Mutations in a minibinder against a stress-response A/B barrel protein

The target is a stress-response A/B barrel domain-containing protein from Pentapetalae.

Target sequence: MAEQWVSPPMQICTSPYIEMQILSNKGETNESDPFRSWSVITNGFKHLVVVKFKEDVVVEEILKGMEKLVSEVDAVKSFEWGQDIESQEMLRQGYTHAFLMTFEKKEDYTAFTSHPSHIEFSATFVTAIDKFVVLDFPSVLAKSPA

Starting binder sequence: QNESLKEAFRALITFVIIIIKMYLKAKKNKGGDDDDDEGGISEEQFQMMMQIAIRQFRNIMEQLKQEQQQQ

Backbone model:
Amino acid sequence: MAEQWVSPPMQICTSPYIEMQILSNKGETNESDPFRSWSVITNGFKHLVVVKFKEDVVVEEILKGMEKLVSEVDAVKSFEWGQDIESQEMLRQGYTHAFLMTFEKKEDYTAFTSHPSHIEFSATFVTAIDKFVVLDFPSVLAKSPA
Amino acid sequence: QNESLKEAFRALITFVIIIIKMYLKAKKNKGGDDDDDEGGISEEQFQMMMQIAIRQFRNIMEQLKQEQQQQ
Repeated sequence: MAEQWVSPPMQICTSPYIEMQILSNKGETNESDPFRSWSVITNGFKHLVVVKFKEDVVVEEILKGMEKLVSEVDAVKSFEWGQDIESQEMLRQGYTHAFLMTFEKKEDYTAFTSHPSHIEFSATFVTAIDKFVVLDFPSVLAKSPA
Repeated sequence: QNESLKEAFRALITFVIIIIKMYLKAKKNKGGDDDDDEGGISEEQFQMMMQIAIRQFRNIMEQLKQEQQQQ
């Protein structure tokens, strides 16, 4: 495939370009252009939230609200969460839960975060937490699943 | 389209009001009791939550601009 990103800005929404492929390299001839195989593995865009819930919070109710939000917004490709059970206190730094949402692309993440249901849920969510960390990033699949 | 963005704006205003109320509640309750502010938030938490609100506002404005340009 001799696709080069040099010219057309108008090809943003086609399927062959859904990967955030960095088809910027020209003149590279090692194992050559990293875009040549198009097996560049991206695993979409990730929204990771790690929190410490307040002691009085019924976490199950927060999780039900989060599941409802995810079911209302088709842009979310997957949602998973977990409670820490293994980390030593110093490594955990008080955080207790992690939530991970996966989107096919960043535009889907933007649509999710600007969705009225997400904004409304955020107001409830912030009343339930002591502290949190948010990371939003394009995911790179470094090891294929077995 | 524009109606969904208007709903997003209203939700954002509500979100900001809630955060401000939580912050002000914490300041009022600090006058006499350190253990009695479970409904409030610290200055640091307030600042972090306002950053979330600012990000949401920017996203709504970007969506609004895109919809206006598609006319």

All structures and binding effects described here are computed predictions, not measurements.

Step 1. One would expect the F15Q/Q56K variant to bind the target more weakly than the starting design, which remains the running best. Binder Phe15, in helix 1, trades an aromatic ring for a polar amide, while Gln56, in helix 3, becomes positively charged. Neither design has a reliable pose, and the effects of the two mutations cannot be separated.

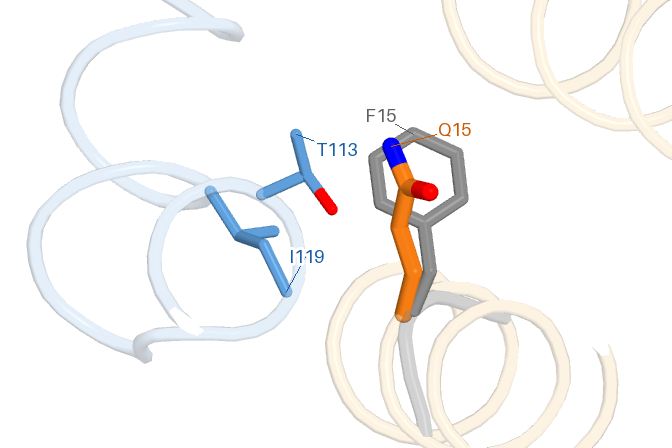
F15Q near target Thr113 and Ile119, with the old binder laid onto the new pose; in all close-ups the old side chain is gray, the new one orange and the target's residues blue. The close-ups each come from a single predicted structure, whose polar contacts are dashed; a bond that most other predictions lack is treated as absent in the text.

Step 2. E38S appears inconsequential for predicted binding and is not kept. It removes a negative charge from the end of an acidic stretch in the binder's helix 2. Placement on the target is uncertain with either residue.

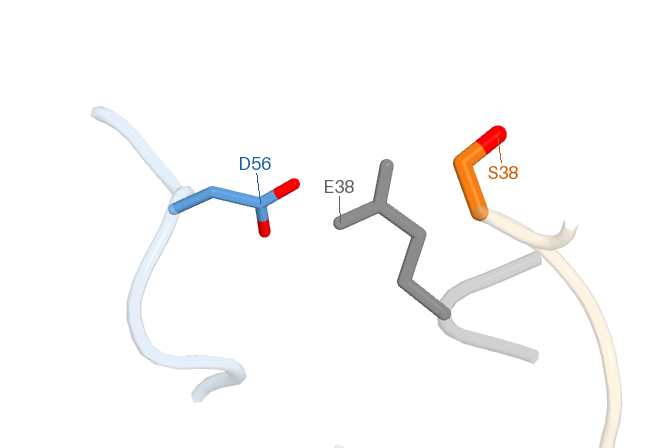
E38S, shown with target Asp56.

Step 3. Carrying M49A, the binder is predicted to bind like the running best, so Met49 stays. Cutting this helix 3 side chain back to a methyl group has no evident cost, although the binding mode is still unresolved.

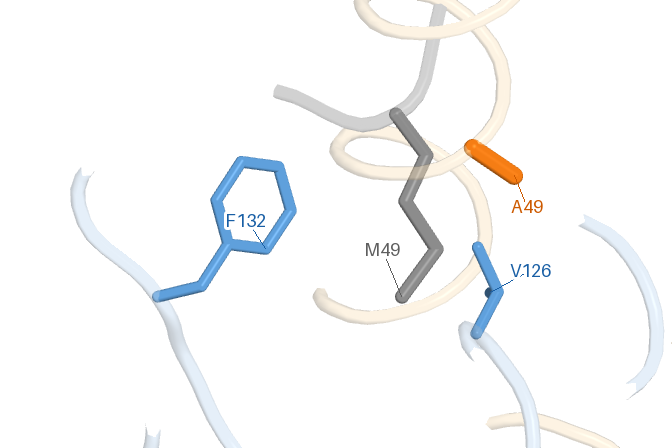
M49A, shown with target Val126 and Phe132.

Step 4. The I60L variant is expected to bind more weakly than the running best and is discarded. Leucine keeps the size and hydrophobicity of binder Ile60, in helix 3, but branches farther from the backbone. Shape may therefore matter, though no dependable contacts support this inference.

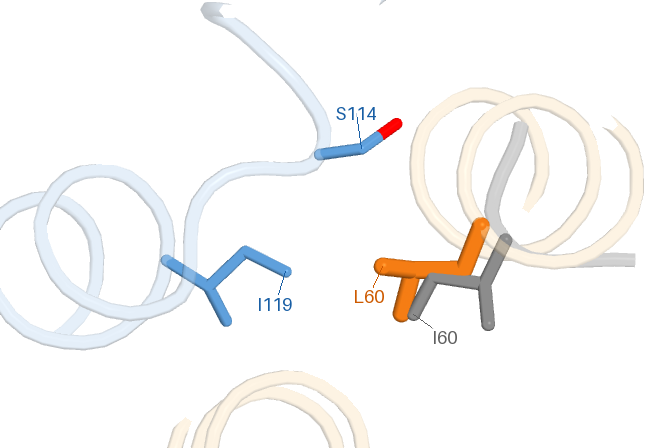
I60L, shown with target Ser114 and Ile119.

Step 5. A11I appears detrimental to predicted binding and is dropped. It puts a bulkier, β-branched side chain into binder helix 1. Crowding is one possible cause, but neither design docks clearly enough to tell.

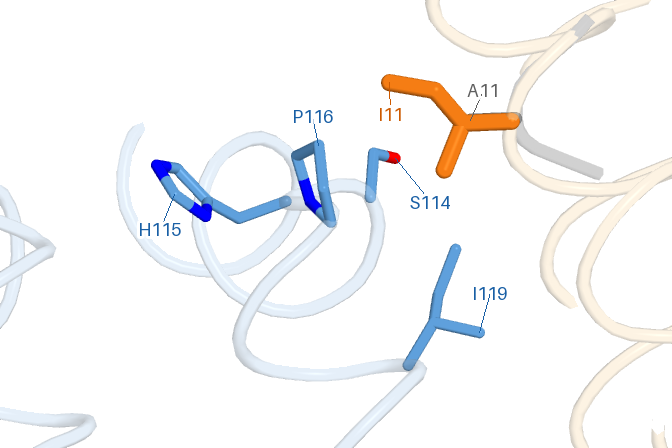
A11I near target Ser114, His115, Pro116 and Ile119, with the old binder laid onto the new pose.

Step 6. With I60V, the binder is modelled to bind like the running best, and Ile60 stays. Valine is smaller than isoleucine but shares its β-branch, which leucine lacks. Branching may thus count for more than size here, although the pose remains uncertain.

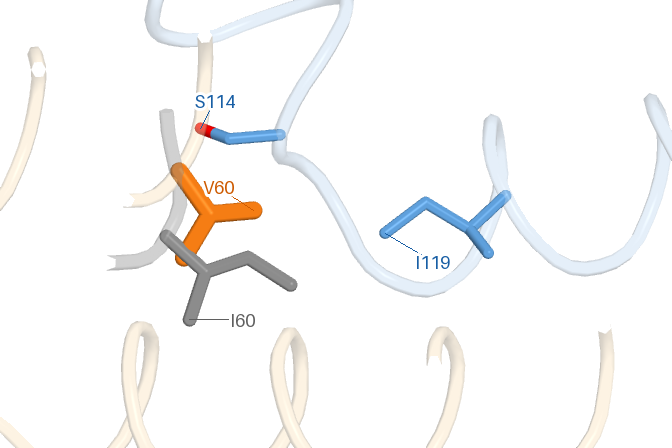
I60V, shown with target Ser114 and Ile119.

Step 7. One would expect the E7Q variant to bind about as tightly as the running best, and it is not adopted. The mutation neutralizes a charge in binder helix 1 while preserving side-chain shape. No trustworthy interface emerges.

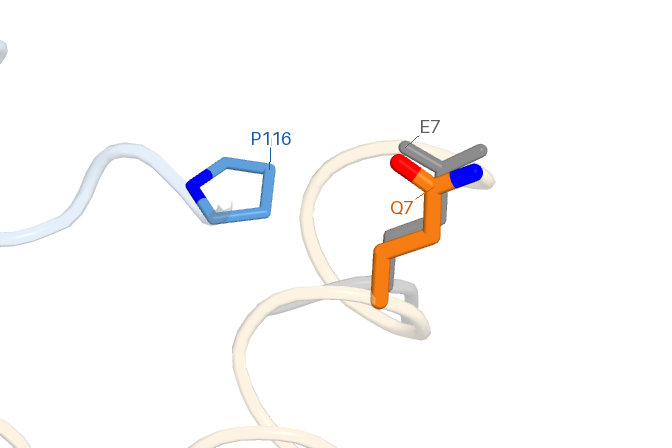
E7Q, shown with target Pro116.

Step 8. E38D appears to leave predicted binding about the same and is set aside. Aspartate keeps the charge on a shorter side chain. As serine is also tolerated, neither length nor charge seems important at binder position 38 while the pose is undefined.

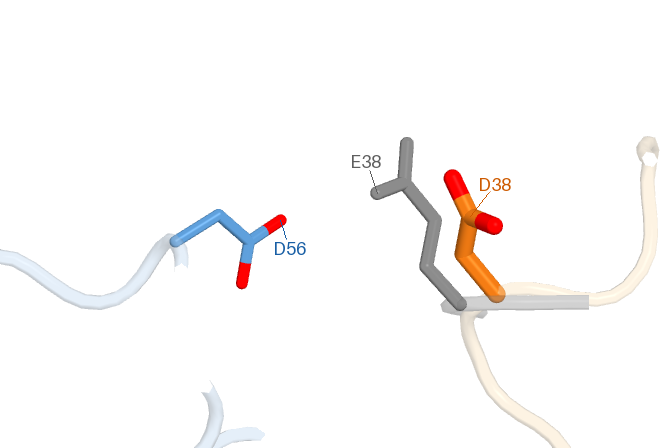
E38D, shown with target Asp56.

Step 9. Carrying Q45M, the binder is predicted to bind better, and this variant becomes the running best. A credible pose appears for the first time, with binder Met45, in helix 3, lying against target Ile129, Asp130, Lys131 and Phe132. Methionine has roughly the reach of glutamine without an amide that is costly to bury. It plausibly anchors the helix against the two hydrophobic residues and the nonpolar parts of their charged neighbors.

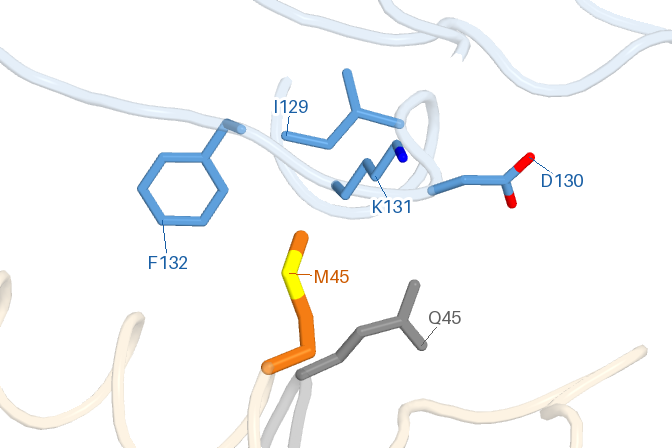
Q45M, shown with target Ile129, Asp130, Lys131 and Phe132.

Step 10. The A8Y variant would be expected to bind more weakly than the running best and is not retained. Binder Ala8, in helix 1, rests on target Pro116, and with tyrosine in its place the binder no longer docks reliably. The helix probably approaches the proline too closely to admit an aromatic ring.

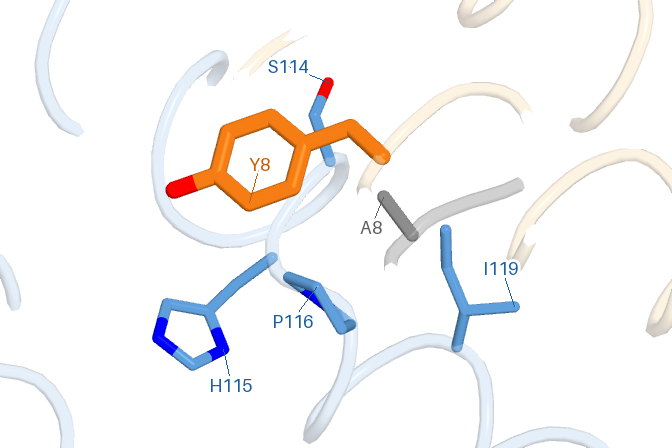
A8Y, shown with target Ser114, His115, Pro116 and Ile119.

Step 11. A8M appears detrimental to computed binding, so Ala8 stays. The defined pose, in which alanine meets target Pro116, is again lost. Because flexible methionine and rigid tyrosine both have this effect, side-chain volume is the likeliest explanation.

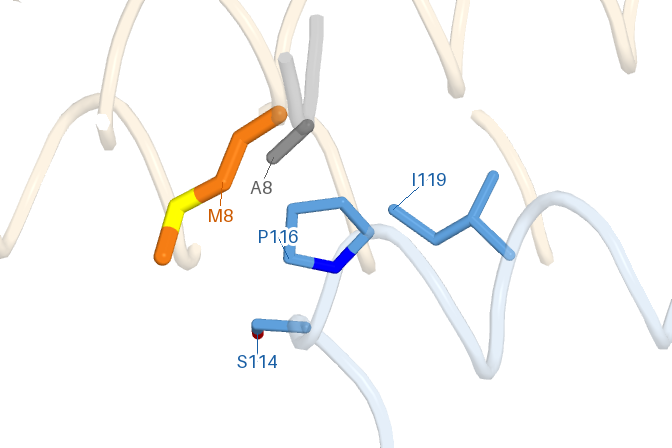
A8M, shown with target Ser114, Pro116 and Ile119.

Step 12. Carrying S4M and M49S, the binder is predicted to bind better than the running best, and both mutations go forward. In helix 1, Ser4 only grazes target Pro116, whereas Met4 lies against both His115 and Pro116. In helix 3, Met49 rests on target Val126, whereas Ser49 merely brushes Val126 and Phe132. Elsewhere, binder Ile19 gains contact with target Val126, and binder Gln63 with target Thr110. Met4 may add useful nonpolar surface, and the smaller Ser49 may let the helices settle, but neither mutation can be credited alone.

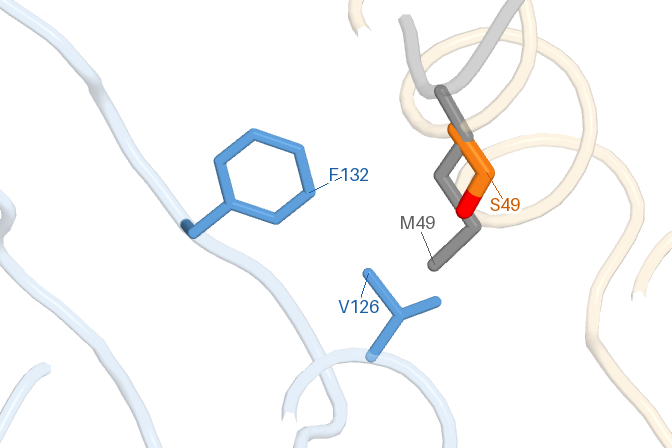
M49S, shown with target Val126 and Phe132.

Step 13. One would expect the L12K/Q66W variant to bind more weakly than the running best, and neither mutation is kept. Binder Leu12, in helix 1, makes only slight contact with target Ile119, while Lys12 lies against target Thr113 and hydrogen-bonds to its backbone. Position 66, in helix 3, has no lasting target contact with either residue.

The pose also shifts. Binder Ile41 and Ile52 reach target Val126 and Val134, respectively, and binder Gln56 hydrogen-bonds to target Tyr109. However, binder Met4 and Glu7 leave target Pro116, and Met4 also loses His115. The new contacts apparently do not make up for dislodging helix 1, though which mutation is responsible is unknown.

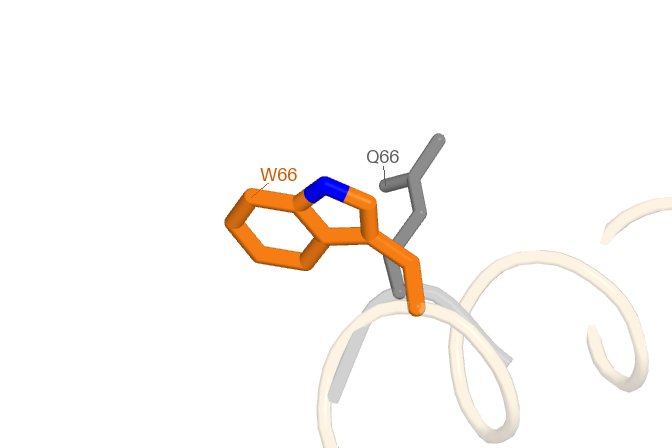
Q66W, with the old binder laid onto the new pose and no target residue close enough to be drawn.

Step 14. N59A appears strongly beneficial to predicted binding and gives the new running best. Binder Asn59, in helix 3, contacts target Thr110 and hydrogen-bonds to Thr113, whereas Ala59 sits against Thr113 and Ser114. Binder Gln63 also loses its contact with target Thr110. The large gain thus comes despite a lost hydrogen bond. Alanine may allow a closer fit to the target helix, and its high helix propensity may also steady the binder.

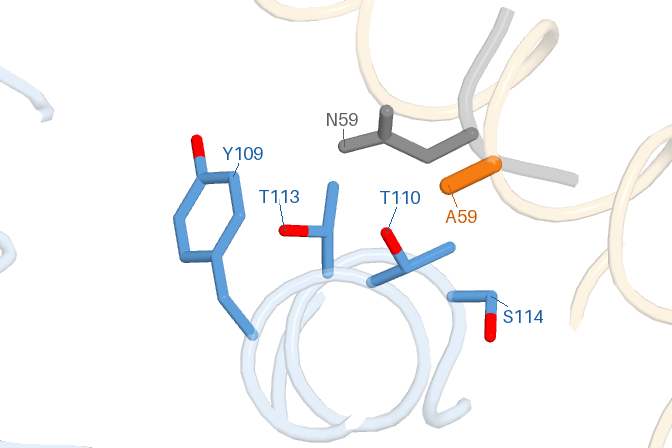
N59A, shown with target Tyr109, Thr110, Thr113 and Ser114.

Step 15. Carrying E7I, the binder is modelled to bind like the running best, so Glu7 remains. Glutamate and isoleucine both rest on target Pro116. Together with the earlier neutral result for glutamine, this suggests that the contact needs only some aliphatic surface, which all three provide.

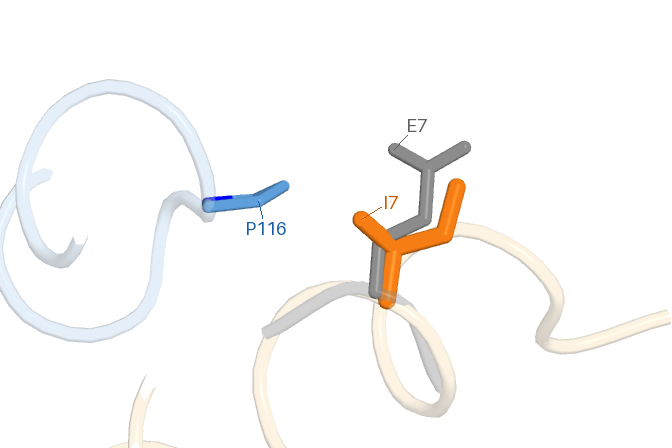
E7I, shown with target Pro116.

Step 16. One would expect the Q56M variant to bind more tightly than the running best, which it replaces. Binder Gln56 contacts target Ile119 and hydrogen-bonds to Ser122. Met56 gives up that bond but fits against His118, Ile119 and Ser122. Broader nonpolar packing seems to be worth more here than the polar interaction. The weaker prediction with lysine in step 1 is compatible with this, although it is confounded by F15Q.

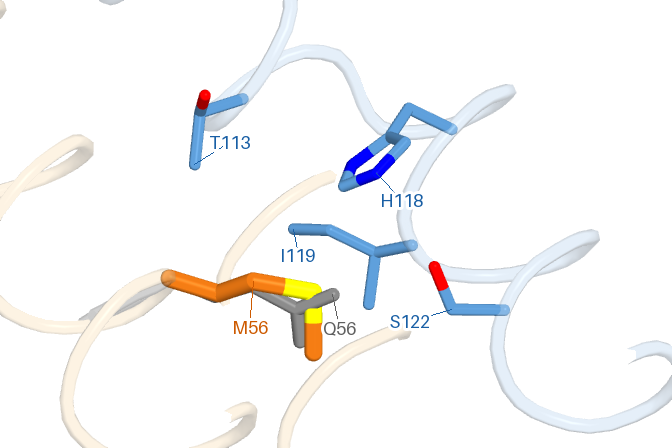
Q56M, shown with target Thr113, His118, Ile119 and Ser122.

Step 17. I52L appears inconsequential for predicted binding and is not carried forward. Binder Ile52, in helix 3, lies against target Phe132, while Leu52 only skims Ser122 and Val126. Binder Ile19 also loses contact with target Val126. The contacts do not explain why this looser packing has no clear cost.

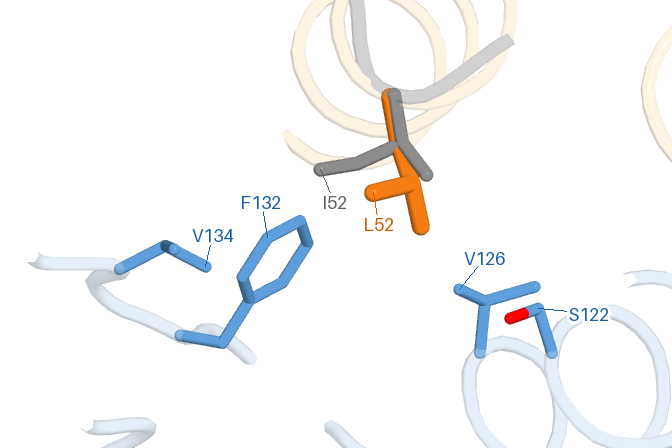
I52L, shown with target Ser122, Val126, Phe132 and Val134.

The best design overall is that of step 16, carrying S4M, Q45M, M49S, Q56M and N59A. It has a well-defined modelled interface and is predicted to bind far better than the starting design.

Final binder sequence: QNEMLKEAFRALITFVIIIIKMYLKAKKNKGGDDDDDEGGISEEMFQMSMQIAIRMFRAIMEQLKQEQQQQ

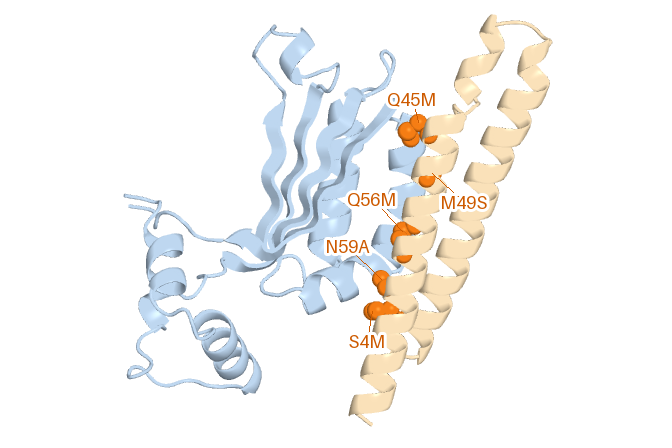
The whole final complex, with the target in pale blue, the binder in pale orange and the side chains that differ from the start as orange spheres.

For this target, the predictions favor a largely nonpolar face built from two binder helices. In helix 3, they favor long, flexible hydrophobic side chains at two sites: Met45 against target Val126 and Ile129 through Phe132, and Met56 against target His118, Ile119 and Ser122. Position 59 is best kept small, with alanine facing target Thr113 and Ser114. Binder Met48 and Ile52 cover target Phe132, and binder Ile60 meets target Ser114 and Ile119. Binder Arg55 forms a salt bridge with target Asp136, and binder Glu62 touches target Thr110, though neither contribution is tested.

In helix 1, binder Met4, Glu7 and Ala8 gather around target Pro116, with position 7 tolerant of substitution and position 8 favoring a small residue. Farther along, binder Ala11 meets target Ile119, binder Phe15 spans target Ser122, Ala123 and Val126, and binder Ile19 and Met22 reach target Val126 and Thr127, respectively.

The predictions argue against bulk at binder position 8 and, more tentatively, against isoleucine at 11 and leucine at 60. They also disfavor changes that pull helix 1 off target Pro116. At binder positions 56 and 59, they prefer well-fitted nonpolar side chains even at the price of a hydrogen bond.